Substitutions in an antibody Fv modelled against a DUF551 protein

The target is a DUF551 domain-containing protein from Dorea, and the sequence used may be just one domain of it.

Target sequence: MDKTYAPIENKSQEKIKVESIDIVVTGPKEKPYYAIKYRKVGSNDDCIGYGSYTLEYVLEWKEQCFELIEQENNDFGKWIPCSERLPKDRQIVVADIECGIEDRMCIFAYFKIVDHMEHWINANTGFPVLANVVQWTPLPELYREEQ

Starting Fv, heavy and light chains: VH: EVKLHQSGAELVNPGASVKISCKAPGYSFDDIFIEWVKQRPGHGLEWIGEINTELGRTNYNEKFKDKATFTADTSSNTAYMQLSSLTSDDSAVYYCAKFLLHYWGQGTTVTVSS VL: DIELTQSPSSMYASLGERVTITCKASQDFSYRINWFQQKPGKSPKTLIYHTNKLMDGVPSRFSGSGSGQDYSLIISSLEFEDMGIYYCLQLKEYPYTFGGGTKLELK

Predicted structure:
Amino acid sequence: MDKTYAPIENKSQEKIKVESIDIVVTGPKEKPYYAIKYRKVGSNDDCIGYGSYTLEYVLEWKEQCFELIEQENNDFGKWIPCSERLPKDRQIVVADIECGIEDRMCIFAYFKIVDHMEHWINANTGFPVLANVVQWTPLPELYREEQ
Amino acid sequence: EVKLHQSGAELVNPGASVKISCKAPGYSFDDIFIEWVKQRPGHGLEWIGEINTELGRTNYNEKFKDKATFTADTSSNTAYMQLSSLTSDDSAVYYCAKFLLHYWGQGTTVTVSS
Amino acid sequence: DIELTQSPSSMYASLGERVTITCKASQDFSYRINWFQQKPGKSPKTLIYHTNKLMDGVPSRFSGSGSGQDYSLIISSLEFEDMGIYYCLQLKEYPYTFGGGTKLELK
């Protein structure tokens, strides 16, 4: 998988809000080059920012110029009660439904918001989920072959 | 807000068929369900069935399985219900609705002459 | 089929009065109940969905509640525009079924 690298962006007086940030190391082992790799909040692309052969300069830049916004969007394998949080619009998830008294099952479903109204839809049948949806878990990330 | 537009009133002979349209502008993928409901004068409401307009899959109330046929044309955002072999018991106001009967069309009056 | 029995079938009430309309299901399930208002010559208008959630644009004097077999629509303070017929609808079991209606008239 190719990661998209952007050139170093123009620095501003305000910190850049990011959902992920790491220091990546490139070059030969005896002369490593350190650079900031980040993803802006709401972006699907990774960017490469400031870099230096001196790690301390990169660390100072990271602290001065970036603010990490922690996201709770990586909850695979964790059941999330609908009373606590609903999935994003049209996100396909595994939904735990009440089919009857003490009768539970899991289905693939998605959550749809139309005209500010919340709906659960069976992803396999395309019809509304009639049972009460108790909790849900996000789908795992799909495996993709590297090129 | 969201309006479903139905075709106009129908006066038909016994034994004939009628096709009622229901237009759902601007919501082809977001408006994947259309439900159909019958209301007779002095009677309650009866759910006839529903269609997933994206997949063309239909789900009928068994009472109406041999009476009603649903189709949809996603290119025009229009759903259709055909009623066949009409009798006086089919004289009613017919509604379309969407998203589990949250939004309703204005109704189509079908009158089967005696 | 799930049978919904509404009570009362008709009633008279005064302006400002608290009105309660009930809907009893024939089987003990965890239902999703919608409530509709229909005025003479008009199509139904959804007031409440998913038992207790208010549709956008519906006055806050309307509320819904219930569980098991017993559900209620409540109008906290009746206004003149609230006259009409009220229906409940269950969305738990196919076929979807409606209550018989409750006609609400000014006293």
């Amino acid at each position: 998988m190719d990661k998209t690298y952007a050139p170093i962006e123009n620095k501003s007086q305000e910190k850049i809000k990011v959902e992920s940030i790491d220091i990546v190391v490139t070059g030969p082992k005896e002369k490593p080059y350190y650079a900031i790799k980040y993803r802006k909040v709401g972006s699907n692309d990774d960017c490469i920012g400031y870099g230096s052969y001196t790690l301390e300069y990169v660390l100072e830049w990271k602290e001065q110029c970036f603010e990490l916004i922690e996201q709770e969007n990586n909850d695979f394998g964790k059941w999330i009660p609908c009373s606590e949080r609903l999935p994003k619009d049209r996100q396909i998830v595994v939904a735990d439904i009440e089919c009857g008294i003490e009768d539970r099952m899991c289905i693939f479903a998605y959550f749809k918001i139309v005209d500010h109204m919340e709906h659960w839809i069976n992803a396999n049948t395309g019809f509304p989920v009639l049972a009460n949806v108790v909790q849900w878990t996000p789908l795992p990330e799909l495996y993709r072959e590297e090129q | 807000e969201v309006k479903l537009h139905q075709s106009g009133a129908e006066l038909v002979n016994p034994g004939a068929s009628v096709k009622i349209s229901c237009k759902a502008p601007g919501y082809s993928f977001d408006d994947i369900f259309i439900e159909w409901v019958k209301q007779r004068p002095g009677h309650g409401l009866e759910w006839i069935g529903e269609i997933n307009t994206e997949l063309g899959r239909t789900n009928y109330n068994e009472k109406f399985k041999d009476k009603a046929t649903f189709t949809a044309d996603t290119s025009s955002n229009t759903a259709y219900m055909q009623l066949s072999s009409l009798t006086s018991d089919d004289s009613a106001v017919y509604y379309c609705a969407k998203f589990l009967l949250h939004y309703w069309g204005q109704g189509t009056t079908v009158t089967v002459s005696s | 089929d799930i049978e919904l029995t509404q009570s009362p079938s008709s009633m008279y009430a005064s302006l400002g009065e608290r009105v309660t309309i009930t809907c009893k299901a024939s089987q003990d399930f965890s239902y999703r109940i919608n409530w509709f208002q229909q005025k003479p010559g008009k199509s139904p208008k959804t007031l409440i969905y998913h038992t207790n959630k208010l549709m956008d644009g519906v006055p806050s004097r309307f509320s819904g509640s219930g569980s098991g077999q017993d559900y209620s629509l409540i109008i906290s303070s009746l206004e003149f525009e609230d006259m009409g017929i009220y229906y409940c609808l269950q969305l738990k079991e196919y076929p979807y079924t409606f209550g018989g209606g409750t006609k609400l008239e000014l006293k």

The site considered comprises R90, E98 to G100 and most of the stretch from K112 to N132, a mixture of strands and loops. Numbering is sequential along each chain. Antibody residues are marked heavy or light, and unmarked residues are the target's. All structures and binding effects here are computed, not measured. The starting Fv, which cannot be placed reliably on the target, serves as the current lead until a mutant scores above it.

The first mutant changes heavy D to F at position 31, L to I at 55 and H to Y at 102, and predicted affinity is essentially unchanged. Each heavy CDR becomes more hydrophobic, but the placement remains too uncertain to assign contacts, and the substitutions are dropped.

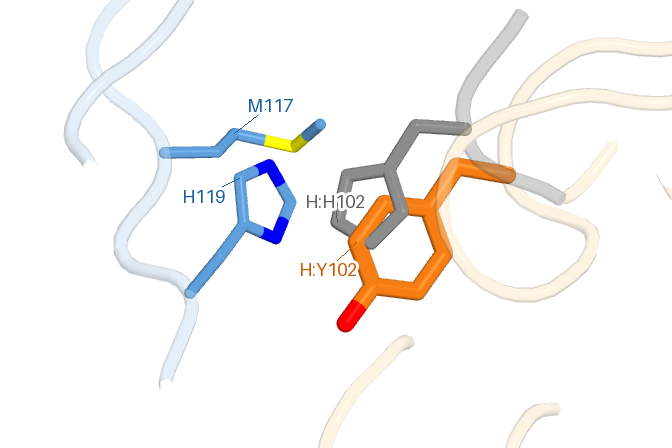
Heavy H to Y at position 102 with M117 and H119; in close-ups, old side chains are gray, new ones orange and target residues blue. Here and below, any dashes link polar atoms that lie close in one sampled model; the description keeps to bonds found in a majority of the models.

Heavy F to Y at position 33 with F to T at 99 scores level with the current lead. Adding a hydroxyl in CDR-H1 and removing a ring from CDR-H3 leaves the orientation unsettled, and neither is kept.

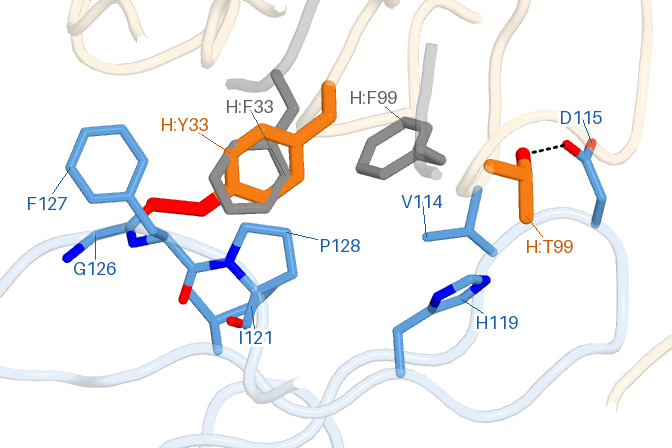
Heavy F to Y at 33 and F to T at 99, with V114, D115, H119, I121 and F127.

The next mutant combines heavy F to L at position 33, N to Q at 52 and R to Q at 57 with light K to V at 53. It is predicted to bind worse. Positive charge is lost from both CDR-H2 and CDR-L2, but there are no dependable contacts to explain the decline.

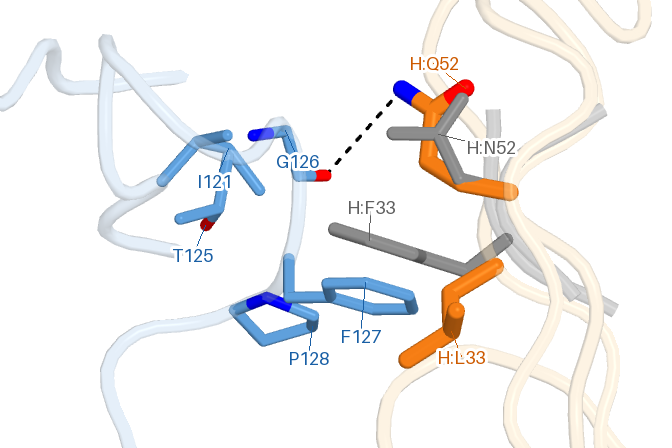
Heavy F to L at 33 and N to Q at 52, with G126, F127 and P128.

With heavy F to M at position 33 and H to K at 102, plus light Y to L at 49 and Y to H at 94, predicted affinity falls. Aromatic rings give way to flexible or more polar side chains, though the uncertain geometry singles out no cause.

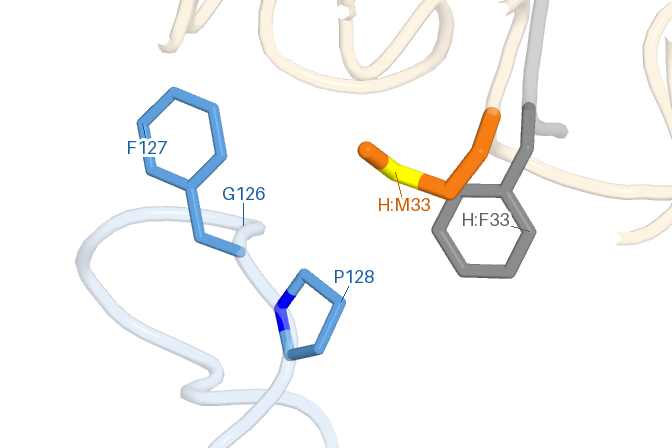
Heavy F to M at 33 with G126, F127 and P128, the old binder laid onto the new pose.

Heavy R to F at position 57 with light K to L at 92 gives weaker predicted binding. Both replace a charged hydrogen-bond donor with a hydrophobe, in CDR-H2 and CDR-L3 respectively. Their partners on the target, if any, are unresolved.

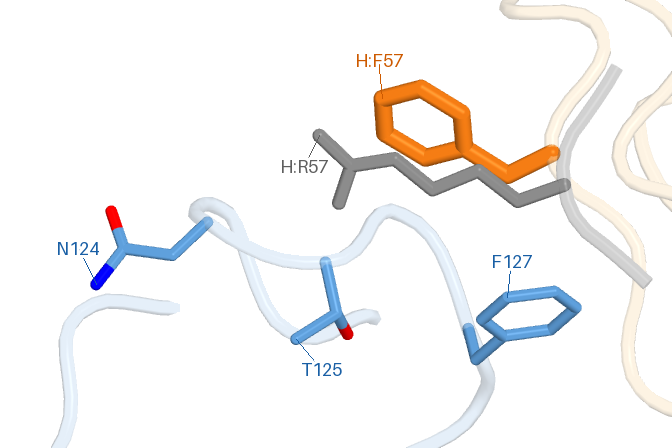
Heavy R to F at 57, with N124, T125 and F127.

A mutant carrying heavy F to L at position 99 and light R to K at 32, Y to G at 49 and Y to F at 94 scores below the current lead. Glycine strips the side chain from a framework position bordering CDR-L2, but again no trustworthy placement links any substitution to the result.

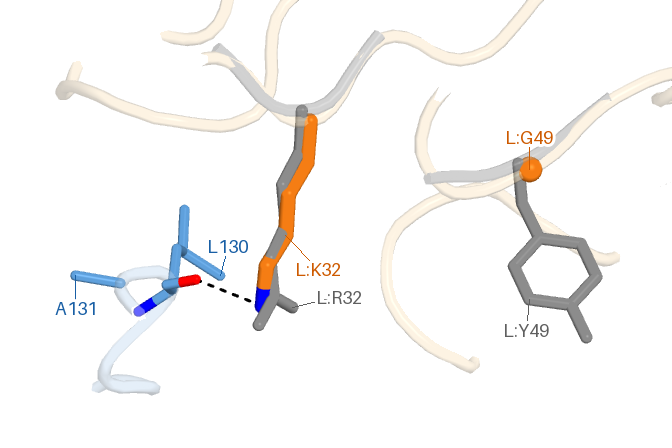
Light R to K at 32 and Y to G at 49, with L130 and A131, the old binder laid onto the new pose.

When heavy L to Y at position 55 accompanies light Y to E at 49, the modelled interface deteriorates. CDR-H2 gains a ring and the light framework trades one for an acid, with the binding mode still undefined.

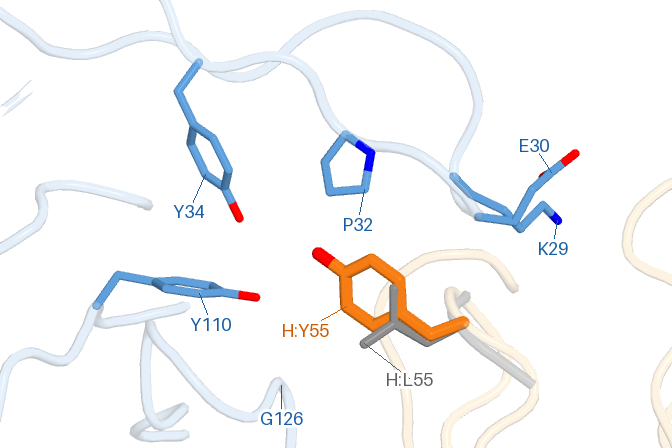
Heavy L to Y at 55 with P32, Y34, Y110 and G126, the old binder laid onto the new pose.

Heavy F to Y at position 29 and Y to R at 103, together with light Y to Q at 49, are predicted to bind worse. All three add polarity, and no reliable contacts account for the loss. The starting Fv remains the current lead.

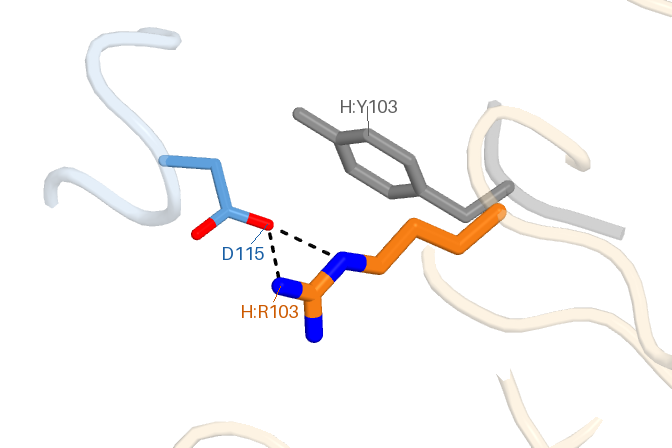
Heavy Y to R at 103 with D115, the old binder laid onto the new pose.

For heavy F to L at position 33 with light Y to I at 94, predicted affinity rises, and a defined pose emerges. Heavy L33 rests against F127 and P128, while light I94 grazes L130. Compact aliphatic side chains may fit this hydrophobic loop better than the original rings. Heavy L33 also appeared in an earlier mutant that scored lower, so its accompanying substitutions matter. This mutant becomes the current lead.

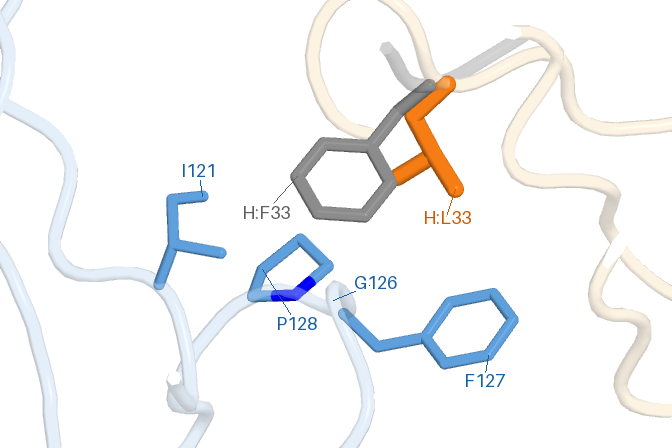
Heavy F to L at 33, with I121, G126, F127 and P128.

Heavy L to F at position 101 is then combined with light D to Y at 56, K to R at 92 and I to L at 94. The modelled interface improves, and all four are carried forward. Light Y56 lies against H116, where the aspartate had no steady partner. Light K92 only brushed L130, whereas the longer arginine hydrogen-bonds to the C99 backbone and meets A131. Light L94, branched farther from the backbone than isoleucine, packs more fully on L130. Heavy position 101 has no lasting contact with either side chain. Elsewhere, heavy D31 gains salt bridges to R90 and K112, and heavy H102 reaches V114. The benefit cannot be divided among the substitutions.

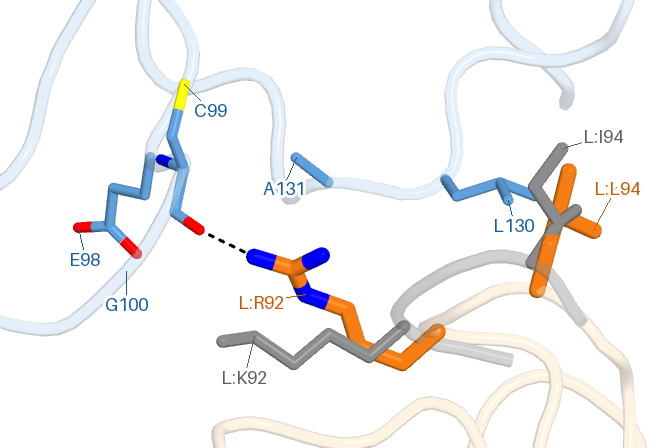
Light K to R at 92 and I to L at 94, with C99, L130 and A131.

The mutant with heavy I to Y at position 32, heavy F to N at 99 and light Y to W at 49 is predicted to bind better and becomes the current lead. Heavy F99 had covered V114, H119, I121 and P128. Heavy Y32 now takes over that patch, which the isoleucine did not steadily reach, and also hydrogen-bonds to H119. Heavy N99 stays against V114 and hydrogen-bonds to D115. The two plausibly cooperate, with the smaller residue making room for the new ring. Light W49 keeps the tyrosine's contact with M117 and extends to H119.

Nearby, heavy D30 gains a salt bridge to R90 and a backbone hydrogen bond with K112. Heavy D31 loses its salt bridges and ends up near the like-charged D115, and heavy H102 leaves V114.

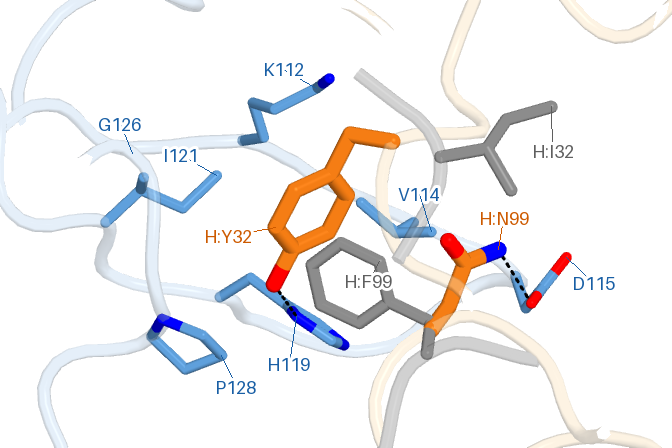
Heavy F to N at 99 and I to Y at 32, with V114, D115, H119, I121 and P128.

With heavy F to Y at position 29, D to L at 30 and E to Q at 50, plus light R to F at 92, predicted affinity falls sharply. Heavy L30 loses the aspartate's links to R90 and K112, and heavy Y29 only skims R90, on which the phenylalanine packed. Light F92 cannot donate a hydrogen bond to C99, leaves A131 and makes only glancing contact with L130. Heavy Q50 lies against F127 as the glutamate did. Contacts from heavy H102 and light W49 to H119, and from light K53 to M117, also disappear. Loss of polar anchors on both chains is a likely cause, and the mutant is discarded.

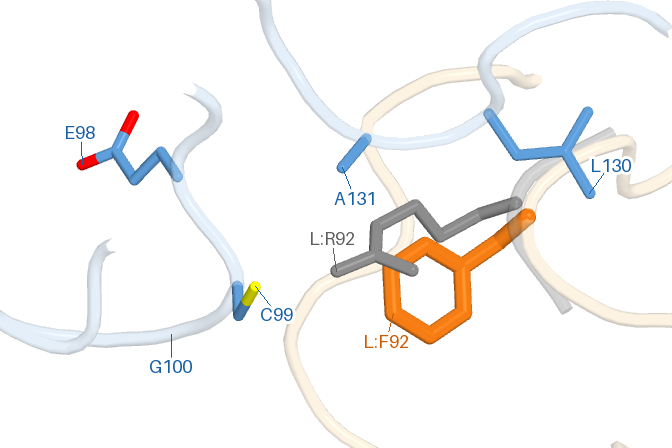
Light R to F at 92, with E98, C99, G100, L130 and A131.

Heavy H to S at position 102 with light Y to N at 31 scores above the current lead and replaces it. The histidine engaged D115, M117 and H119, while the serine retains only the packing and hydrogen bond with D115. Light position 31 has no steady contact before or after. Heavy Y32 adds K112, and light S30 gains a backbone hydrogen bond with N132. Light W49 shifts from H119 to E118, light K53 leaves M117, and light R92 leaves A131. Smaller side chains may let the loops settle more comfortably, though the contacts do not establish this.

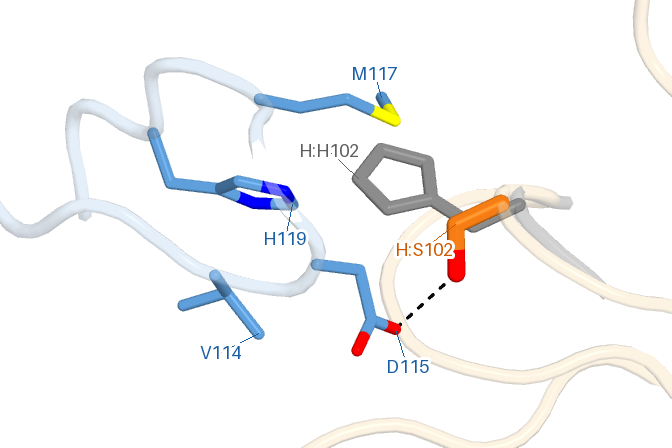
Heavy H to S at 102, with V114, D115, M117 and H119.

After heavy S to N at position 102 and light S to G at 30, predicted binding is weaker. Heavy N102 preserves the D115 interactions and adds M117, and light G30 keeps the backbone bond with N132. Light R32 gains a hydrogen bond to the A131 backbone and light R92 regains A131, while heavy D30 loses V114. These contacts do not explain the decline. Extra bulk beside D115 or the flexibility of glycine may contribute, and neither substitution is kept.

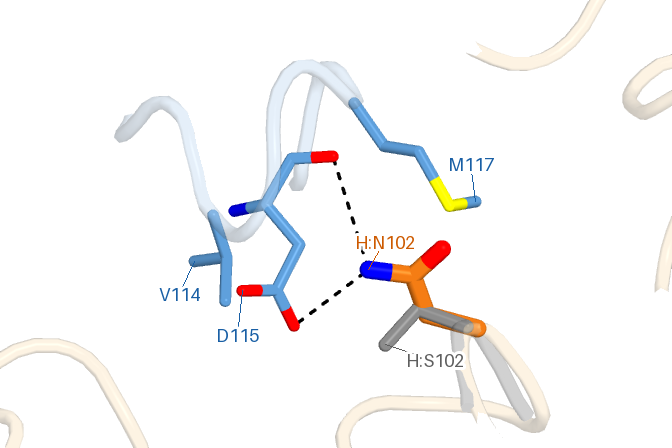
Heavy S to N at 102, with V114, D115 and M117.

The best design overall is therefore the mutant that introduced heavy S102 and light N31. It also carries heavy Y32, L33, N99 and F101 and light W49, Y56, R92 and L94. It is predicted to bind far better than the starting Fv, with a confidently modelled interface.

Final Fv: VH: EVKLHQSGAELVNPGASVKISCKAPGYSFDDYLIEWVKQRPGHGLEWIGEINTELGRTNYNEKFKDKATFTADTSSNTAYMQLSSLTSDDSAVYYCAKNLFSYWGQGTTVTVSS VL: DIELTQSPSSMYASLGERVTITCKASQDFSNRINWFQQKPGKSPKTLIWHTNKLMYGVPSRFSGSGSGQDYSLIISSLEFEDMGIYYCLQLRELPYTFGGGTKLELK

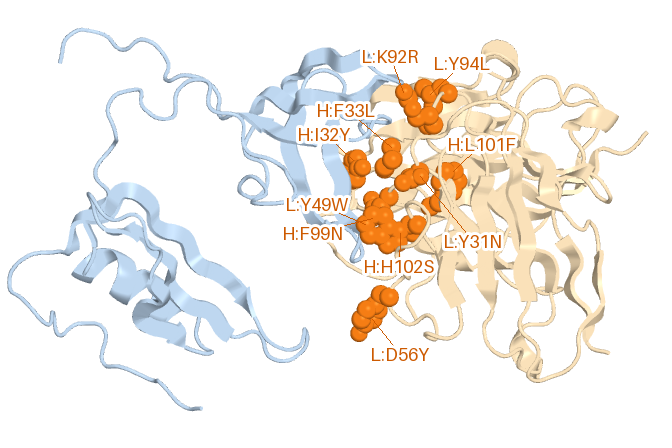
The final complex, with the target pale blue, the binder pale orange and side chains that differ from the start as orange spheres.

The predictions favor hydrophobic packing framed by polar anchors. They favor an aromatic at heavy 32 over V114, H119, I121 and P128, and leucines at heavy 33 and light 94 against F127, P128 and L130. Large rings at light 49 and 56 suit H116 to E118. Around D115, they favor small hydrogen-bonding residues at heavy 99 and 102, alongside a salt bridge from heavy K98. The edges call for an acid at heavy 30 facing R90 and a base at light 53 facing E118. Arginines at heavy 57, light 32 and light 92 supply hydrogen bonds to the target backbone at N124 and T125, V129 and L130, and C99, respectively.

The predictions argue against non-aromatic residues at light 49, hydrophobes at heavy 30 or light 92, and replacement of heavy R57. Because every substitution was tested alongside others, these preferences are inferences from combinations.